Client: The target is a bacterial SnoaL-like protein: MLTEHKAKEFAEHWIQAWNNHDIESIVSHYAGDVEYFSPFLTRLANNPHGTLRGKWALKEYLAKGLAAYPDLNFVLKNVLFGVRSIVIQYQSVNNLNASEVFEFDENGLVSRVQCHYDKW

The starting nanobody, numbered sequentially along its chain, is: EVQLVESGGGLVQPGGSLRLSCVGSGRTLSNYHMGWYRQAPGQEPEFLARIYYNGKIFYADSVKGRFTISRDLAKSTVYLQMDYLKPEDTAVYYCNAINAESLETAWGQGTQVTVSS

The predicted pose of the binder on its target:
Amino acid sequence: MLTEHKAKEFAEHWIQAWNNHDIESIVSHYAGDVEYFSPFLTRLANNPHGTLRGKWALKEYLAKGLAAYPDLNFVLKNVLFGVRSIVIQYQSVNNLNASEVFEFDENGLVSRVQCHYDKW
Amino acid sequence: EVQLVESGGGLVQPGGSLRLSCVGSGRTLSNYHMGWYRQAPGQEPEFLARIYYNGKIFYADSVKGRFTISRDLAKSTVYLQMDYLKPEDTAVYYCNAINAESLETAWGQGTQVTVSS
């Protein structure tokens, strides 16, 4: 069962991995068959459906994000926890307010991510 | 289009050091993010270090404190100083260059590093 403490610990490690620009550490949080949904896939990856499947495809996309934003520094705002899921709310690049819903598999790895932003 | 050539690989004993070089040609490196990766047989490439065009540097946790990336823009060269080498560091080492504006990526052909006693 996901605890509040474990949810906050995950969120802190996830934010730290991004702020260290360490793509290996970032992708270590995700399952091999992860499903990833983001409106920005249409802009950065020419992906009109806004969906990705698979850790290695996700690694390529996230690495492109780091390359596009060398000064990337996320600021954690809040962590909400649910049934085998959390929401991480943070300030993203370009002053965006972001919320990502993470769903976990049996091994504690992220199996599904739904990304939300307040601006386009 | 930038073209990259790595050099400096070789055989070294555990605990030893190597310095890899990556020379760029065709374009200056000032508008490129430069990075080092390695690949052991049967594995996916592993990110090691990056120096962004603006000089910011980041390392993977696996090599932090042992490896140092640097560059000399006048010589169009990026370096990876590798200290305290372990058998686990045995791999083909690649540099890459990412154009900061277009995000187009170029890779070198790699240089073999072998750490064994």
């Amino acid at each position: 069962m996901l605890t509040e403490h474990k949810a906050k610990e995950f969120a802190e490690h996830w934010i730290q991995a991004w702020n260290n620009h360490d793509i290996e550490s970032i992708v270590s949080h995700y399952a091999g068959d992860v499903e990833y949904f983001s409106p920005f896939l249409t802009r950065l990856a020419n992906n009109p459906h806004g969906t990705l499947r698979g850790k290695w495809a996700l690694k390529e996309y996230l690495a492109k994000g780091l390359a596009a934003y060398p000064d990337l520094n996320f600021v954690l705002k809040n962590v909400l926890f649910g049934v085998r899921s959390i929401v991480i709310q943070y300030q993203s690049v370009n002053n965006l307010n972001a919320s990502e819903v993470f769903e976990f598999d049996e091994n504690g790895l992220v199996s599904r991510v739904q990304c939300h932003y307040d601006k386009w | 289009e930038v073209q990259l050539v790595e050099s400096g690989g070789g055989l070294v004993q555990p605990g030893g050091s190597l310095r890899l070089s990556c020379v760029g040609s065709g374009r200056t490196l000032s508008n490129y993010h430069m990075g080092w990766y390695r690949q052991a047989p049967g594995q996916e490439p592993e990110f090691l270090a990056r120096i962004y065009y603006n000089g910011k540097i980041f390392y993977a946790d696996s090599v932090k404190g042992r490896f140092t990336i640097s560059r000399d823009l006048a010589k169009s060269t990026v370096y990876l100083q590798m200290d305290y080498l372990k058998p686990e560091d045995t791999a083909v080492y690649y540099c890459n260059a990412i154009n900061a504006e277009s995000l187009e990526t170029a890779w070198g052909q790699g240089t073999q590093v072998t750490v064994s006693s």

Consultant: Every structure and outcome here is a computed view of the interface, not a laboratory measurement.

Client: Does K56N/F58Y/I98L make this nanobody a better binder?

Consultant: No, a far worse one is predicted. In CDR2, K56 forms a salt bridge with target D71 and F58 rests against target N20 and H21, while I98 in CDR3 meets target A67. Neutral asparagine cannot keep that bridge, but the variant has no reliable placement to show which replacement matters.

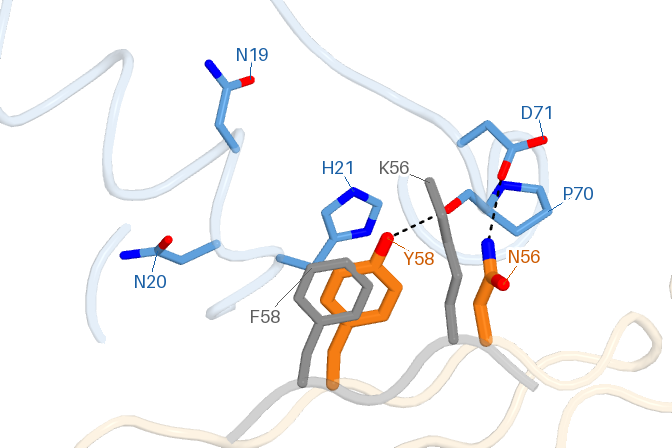
F58Y and K56N near target N20, H21 and D71, with old side chains gray, new ones orange and target residues blue. These views use one predicted model apiece and draw its polar contacts as dashes; the text counts only contacts that most of the models share.

Client: Should R50H/Y52Q be avoided?

Consultant: Yes, predicted binding drops sharply, leaving no dependable new contacts. In CDR2, R50 only grazes target L66, but Y52 lies against target H21 and P70 and hydrogen-bonds to H21 and the L66 backbone. Losing its ring is a plausible cause.

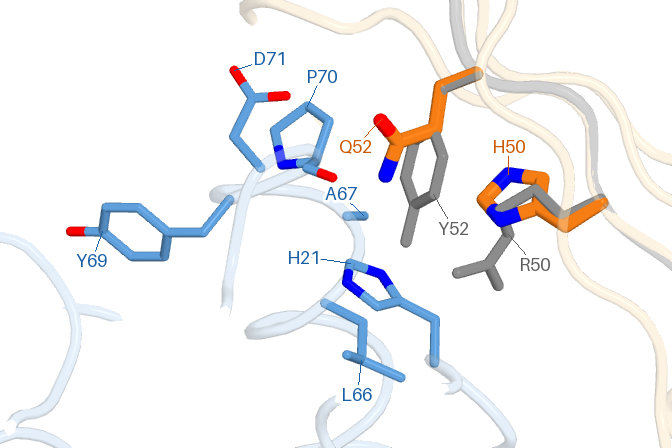
Y52Q and R50H overlaid on the incumbent's pose, near target H21, L66 and P70.

Client: Imagine changing only H33Y/F58L. How would affinity compare?

Consultant: It is expected to be much lower, with the binding mode unresolved. H33 in CDR1 touches target A67 and hydrogen-bonds to its backbone. Tyrosine may be too long there, while leucine at 58 removes a flat ring from beside target H21.

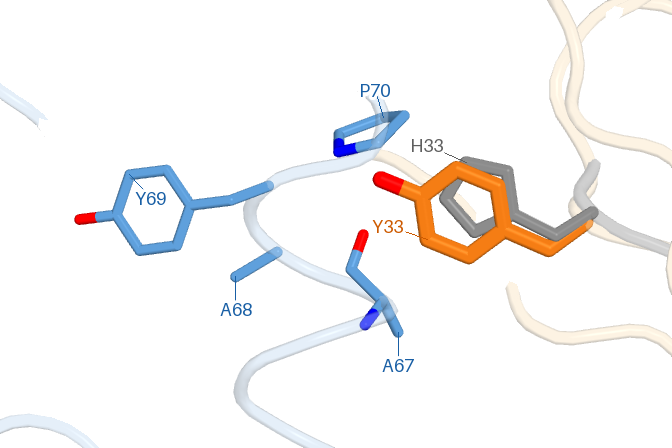
H33Y overlaid near target A67, A68 and P70.

Client: True or false: Y52E/L103M would favor binding.

Consultant: False; it is predicted to disfavor binding, and the new contacts are uncertain. Glutamate trades the Y52 ring for a negative charge, and flexible methionine may fit less snugly where L103 of CDR3 covers target A67 and A68.

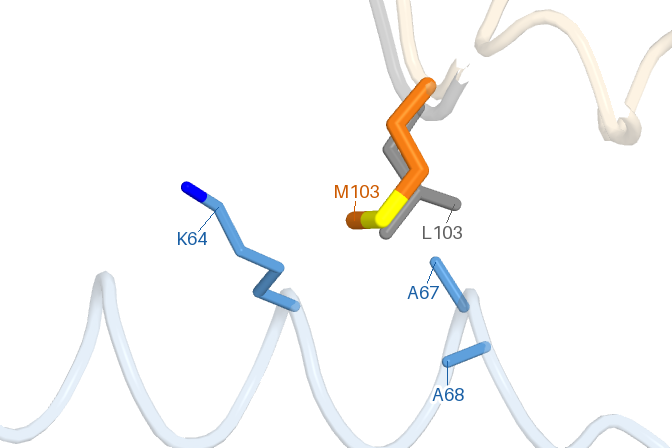
L103M overlaid near target K64, A67 and A68.

Client: What would you anticipate from R50K/F58T?

Consultant: A steep decline in modelled binding, with no settled pose. Lysine keeps the charge at 50, whereas small, polar threonine probably cannot cover target N20 and H21 as phenylalanine does. The trial does not separate the two.

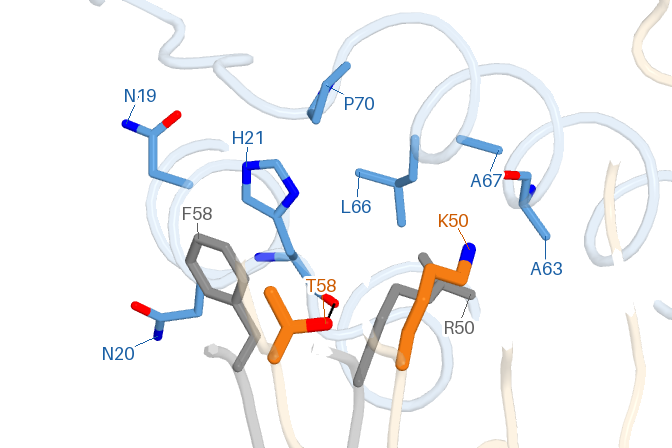
F58T and R50K near target N20, H21 and L66.

Client: Is Y53W/F58S/L103M stronger or weaker than the incumbent?

Consultant: Much weaker, by prediction. Y53 in CDR2 just brushes target P70, and tryptophan adds bulk there. Serine strips away the ring at 58 while the leucine on target A67 and A68 also changes. Lost packing is plausible, though no trustworthy complex emerges.

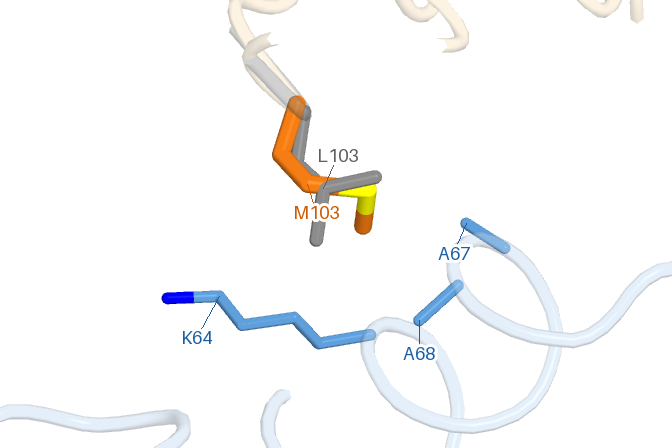
L103M superimposed beside target K64, A67 and A68.

Client: Does H33Y/F58T/L103Q make a better binder?

Consultant: No, it is computed to be far worse and cannot be placed with confidence. It alters two contacts with target A67 and removes the ring beside target H21. Polar glutamine seems a poor partner for alanine methyl groups.

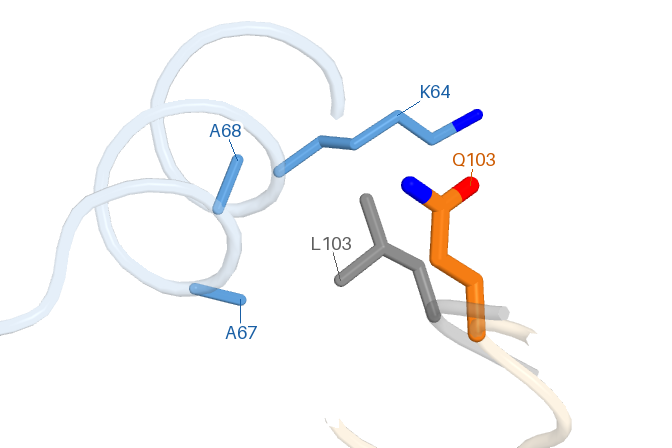
L103Q overlaid near target K64, A67 and A68.

Client: Should Y52F/Y53W/I98L be avoided?

Consultant: Yes, expected binding falls heavily. Phenylalanine keeps the ring at 52 but lacks the hydroxyl for hydrogen bonding to target H21 and L66. The other replacements reshape side chains by target P70 and A67, and without a clear pose any of the three could be responsible.

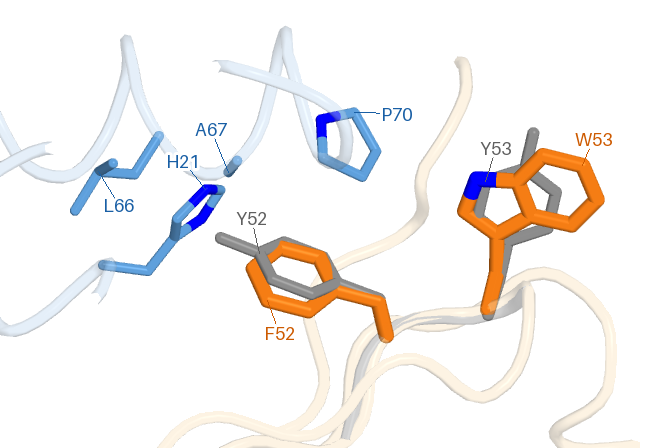
Y52F and Y53W overlaid near target H21, L66 and P70.

Client: Imagine a version differing only by Y52W/Y53F/Y59F. How would its affinity compare?

Consultant: Predicted affinity is far lower, and the placement is doubtful. Tryptophan may be too large for the spot between target H21 and P70. Y53 and Y59, both in CDR2, lose hydroxyls, though they only skim target P70 and D22 respectively.

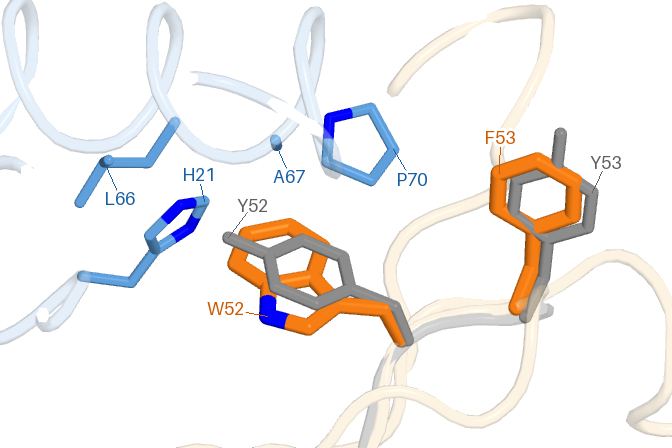
Y52W and Y53F overlaid near target H21, L66 and P70.

Client: True or false: Y52K/Y53S/Y59V would favor binding.

Consultant: False; modelled binding is strongly disfavored, with no credible new interface. Three aromatic rings leave CDR2 together, and flexible lysine is unlikely to reproduce the fit of tyrosine against target H21 and P70.

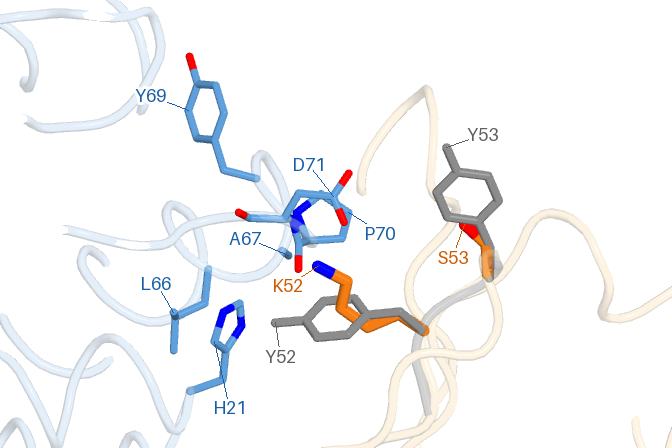
Y52K and Y53S overlaid near target H21, P70 and D71.

Client: What outcome would you anticipate for R50D/Y52F/F58L?

Consultant: A large predicted decline. The charge reverses near target L66, position 52 loses its hydroxyl, and position 58 loses its ring. Both aromatic partners of target H21 change, which may explain why no convincing pose remains.

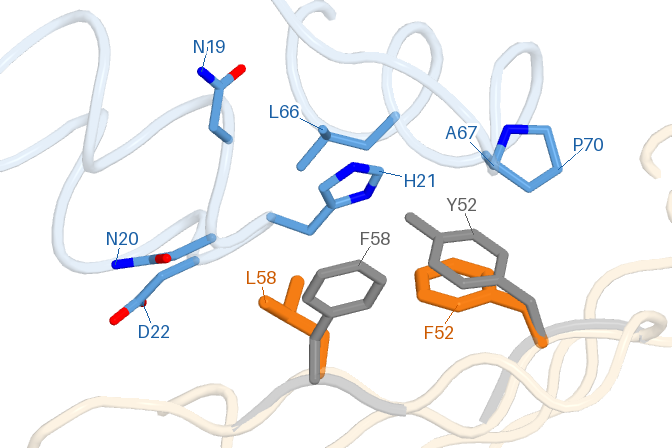
Y52F and F58L overlaid near target N20, H21 and P70.

Client: Which describes R50W/Y53N/Y59R, a stronger binder or a weaker one?

Consultant: A weaker one in the prediction, with an uncertain pose. The original residues scarcely reach target L66, P70 and D22, so their contacts do not explain the loss. They might help hold CDR2 in shape.

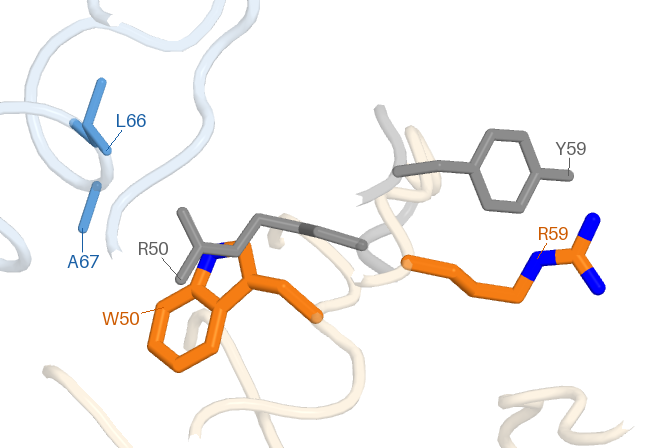
R50W and Y59R, shown with target L66 and A67.

Client: Does K56R/F58Y/S102T make a better binder?

Consultant: Yes, it is predicted to, and it succeeds the starting design as the incumbent. R56 keeps the salt bridge to target D71. Y58 retains the packing against target N20 and H21 and adds hydrogen bonds to H21 and the P70 backbone. Position 102 in CDR3 has no lasting contact before or after.

Elsewhere, binder D61 and K64 gain hydrogen bonds to target N20, while binder E44, F47 and D61 lose contacts with target W56, I23 and D22 respectively. Preserving charge and ring while adding hydrogen bonds may help, but no replacement earns the credit alone.

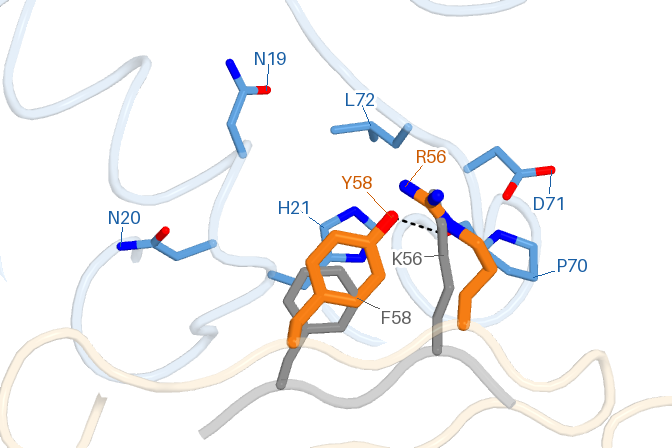
F58Y and K56R near target N20, H21, P70 and D71.

Client: Should T28I/E101D/E104P be avoided?

Consultant: Yes, computed binding drops greatly and the pose becomes unreliable. T28 in CDR1 and the two CDR3 glutamates have no persistent hold on the target, so contacts offer no explanation. Proline could distort CDR3, but that is conjecture.

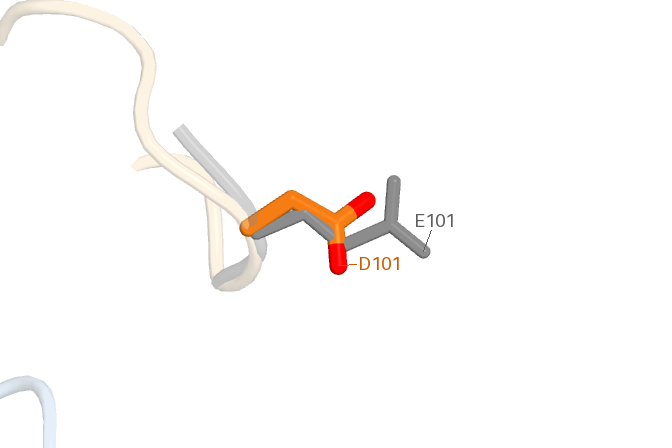
E101D overlaid on the incumbent's pose, with no target residue close enough to draw.

Client: Imagine the incumbent with only R56Y/Y59F changed. How would affinity compare?

Consultant: It is modelled as much lower, with no secure placement. Y59 hardly reaches target N20, whereas R56 pairs with target D71. Tyrosine cannot supply that charge, a likely cost that also fits the trial containing K56N.

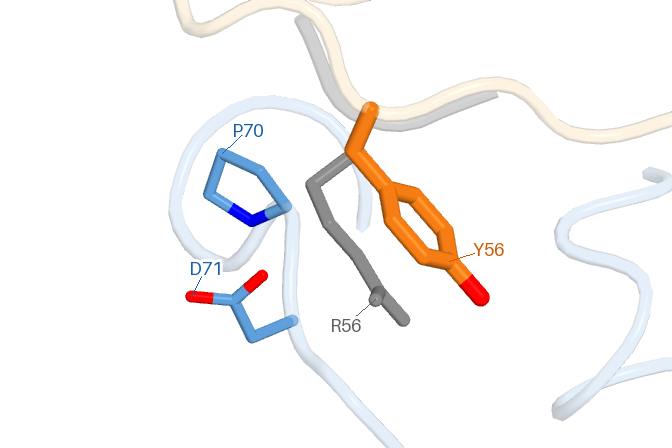
R56Y overlaid near target P70 and D71.

Client: True or false: Y52G/Y58H/L103A would favor binding.

Consultant: False; binding is expected to suffer badly, and new contacts cannot be assigned. Glycine removes one side chain against target H21, histidine shrinks the other, and alanine shortens the reach toward target K64 and A67. Much of the packing probably goes.

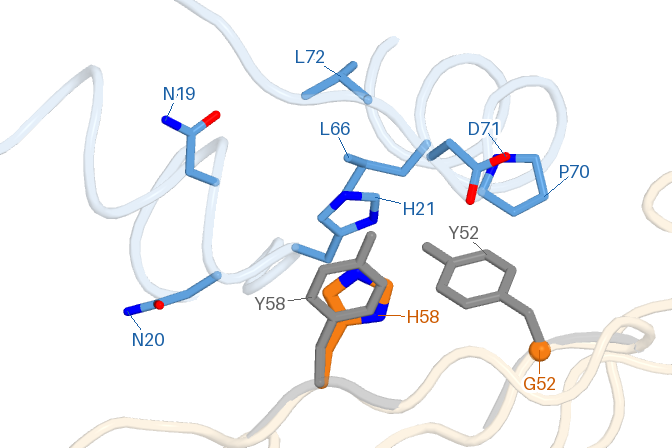
Y58H and Y52G overlaid near target N20, H21 and P70.

Client: What would you anticipate from Y58F/E104K?

Consultant: A large predicted improvement, making this the incumbent. Position 58 returns to phenylalanine, giving up its hydrogen bonds but still resting on target N20 and H21. Position 104 reverses charge, with no stable target contact either way.

The pose shifts, bringing framework Y37, E44 and P45 against target W56. Binder F47 leaves target D22, and the hydrogen bonds from binder Y52 to target L66 and from binder D61 to target N20 disappear. Covering the tryptophan may outweigh those losses, but local contacts do not reveal which replacement drives the shift.

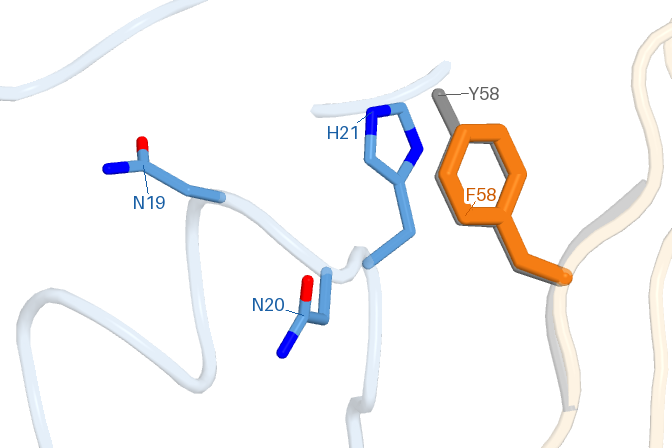
Y58F near target N19, N20 and H21, with the old binder laid onto the new pose.

Client: Is H33D/F58Y stronger or weaker than the incumbent?

Consultant: Far weaker, as predicted, with no well-defined pose. H33 rests on target A67, where aspartate might bury an unpaired charge. Tyrosine restores a hydroxyl beside target N20 and H21, but it appears in both better and worse variants, so its share is unclear.

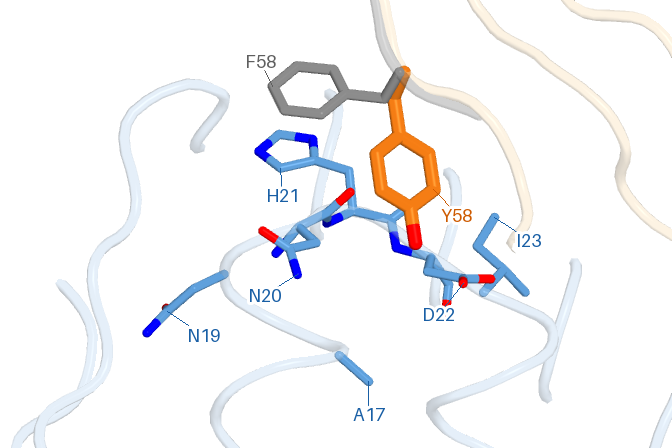
F58Y overlaid near target N20, H21 and D22.

Client: Which design is best overall?

Consultant: The one carrying K56R/S102T/E104K, predicted to bind far better than the start and with a confidently modelled interface: EVQLVESGGGLVQPGGSLRLSCVGSGRTLSNYHMGWYRQAPGQEPEFLARIYYNGRIFYADSVKGRFTISRDLAKSTVYLQMDYLKPEDTAVYYCNAINAETLKTAWGQGTQVTVSS

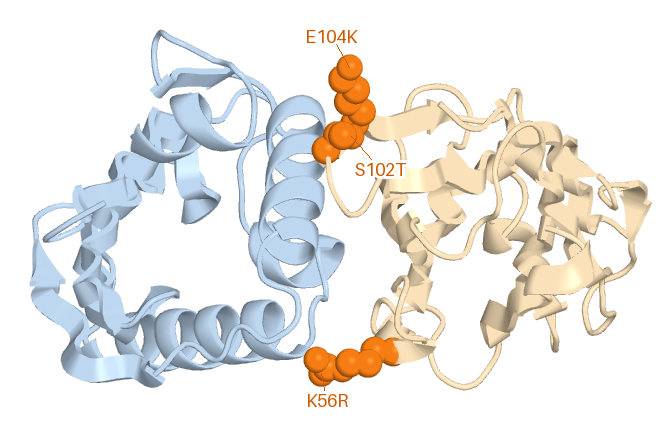
The whole final complex, with the target pale blue, the binder pale orange and side chains that differ from the start as orange spheres.

Client: What does this target want from a binder?

Consultant: The predictions favor two aromatic rings around target H21: tyrosine at binder 52, which hydrogen-bonds to it and also covers target P70, and phenylalanine at 58, where tyrosine can be accommodated but its hydroxyl is not required. They favor a positive residue at 56 facing target D71, with the final arginine also bonding to the target's P70 backbone.

The target's A63, A67 and A68 form a nonpolar patch, met by binder H33, I98 and L103. The framework contributes too, though no trial varies it. Its Y37, E44, P45 and W107 surround target W56, E46 and F47 cover the area of target I23 and E24, and backbone hydrogen bonds reach target D22, E24 and K59. Binder T102 and K104 accompany the gains without steady contacts.

The predictions disfavor combinations that replace Y52, remove the ring at 58, neutralize 56, or alter the residues on the alanine patch. Even changes to lightly touching CDR2 residues or noncontacting loop positions can be costly. Every trial changes several residues, so each preference for a single position remains an inference.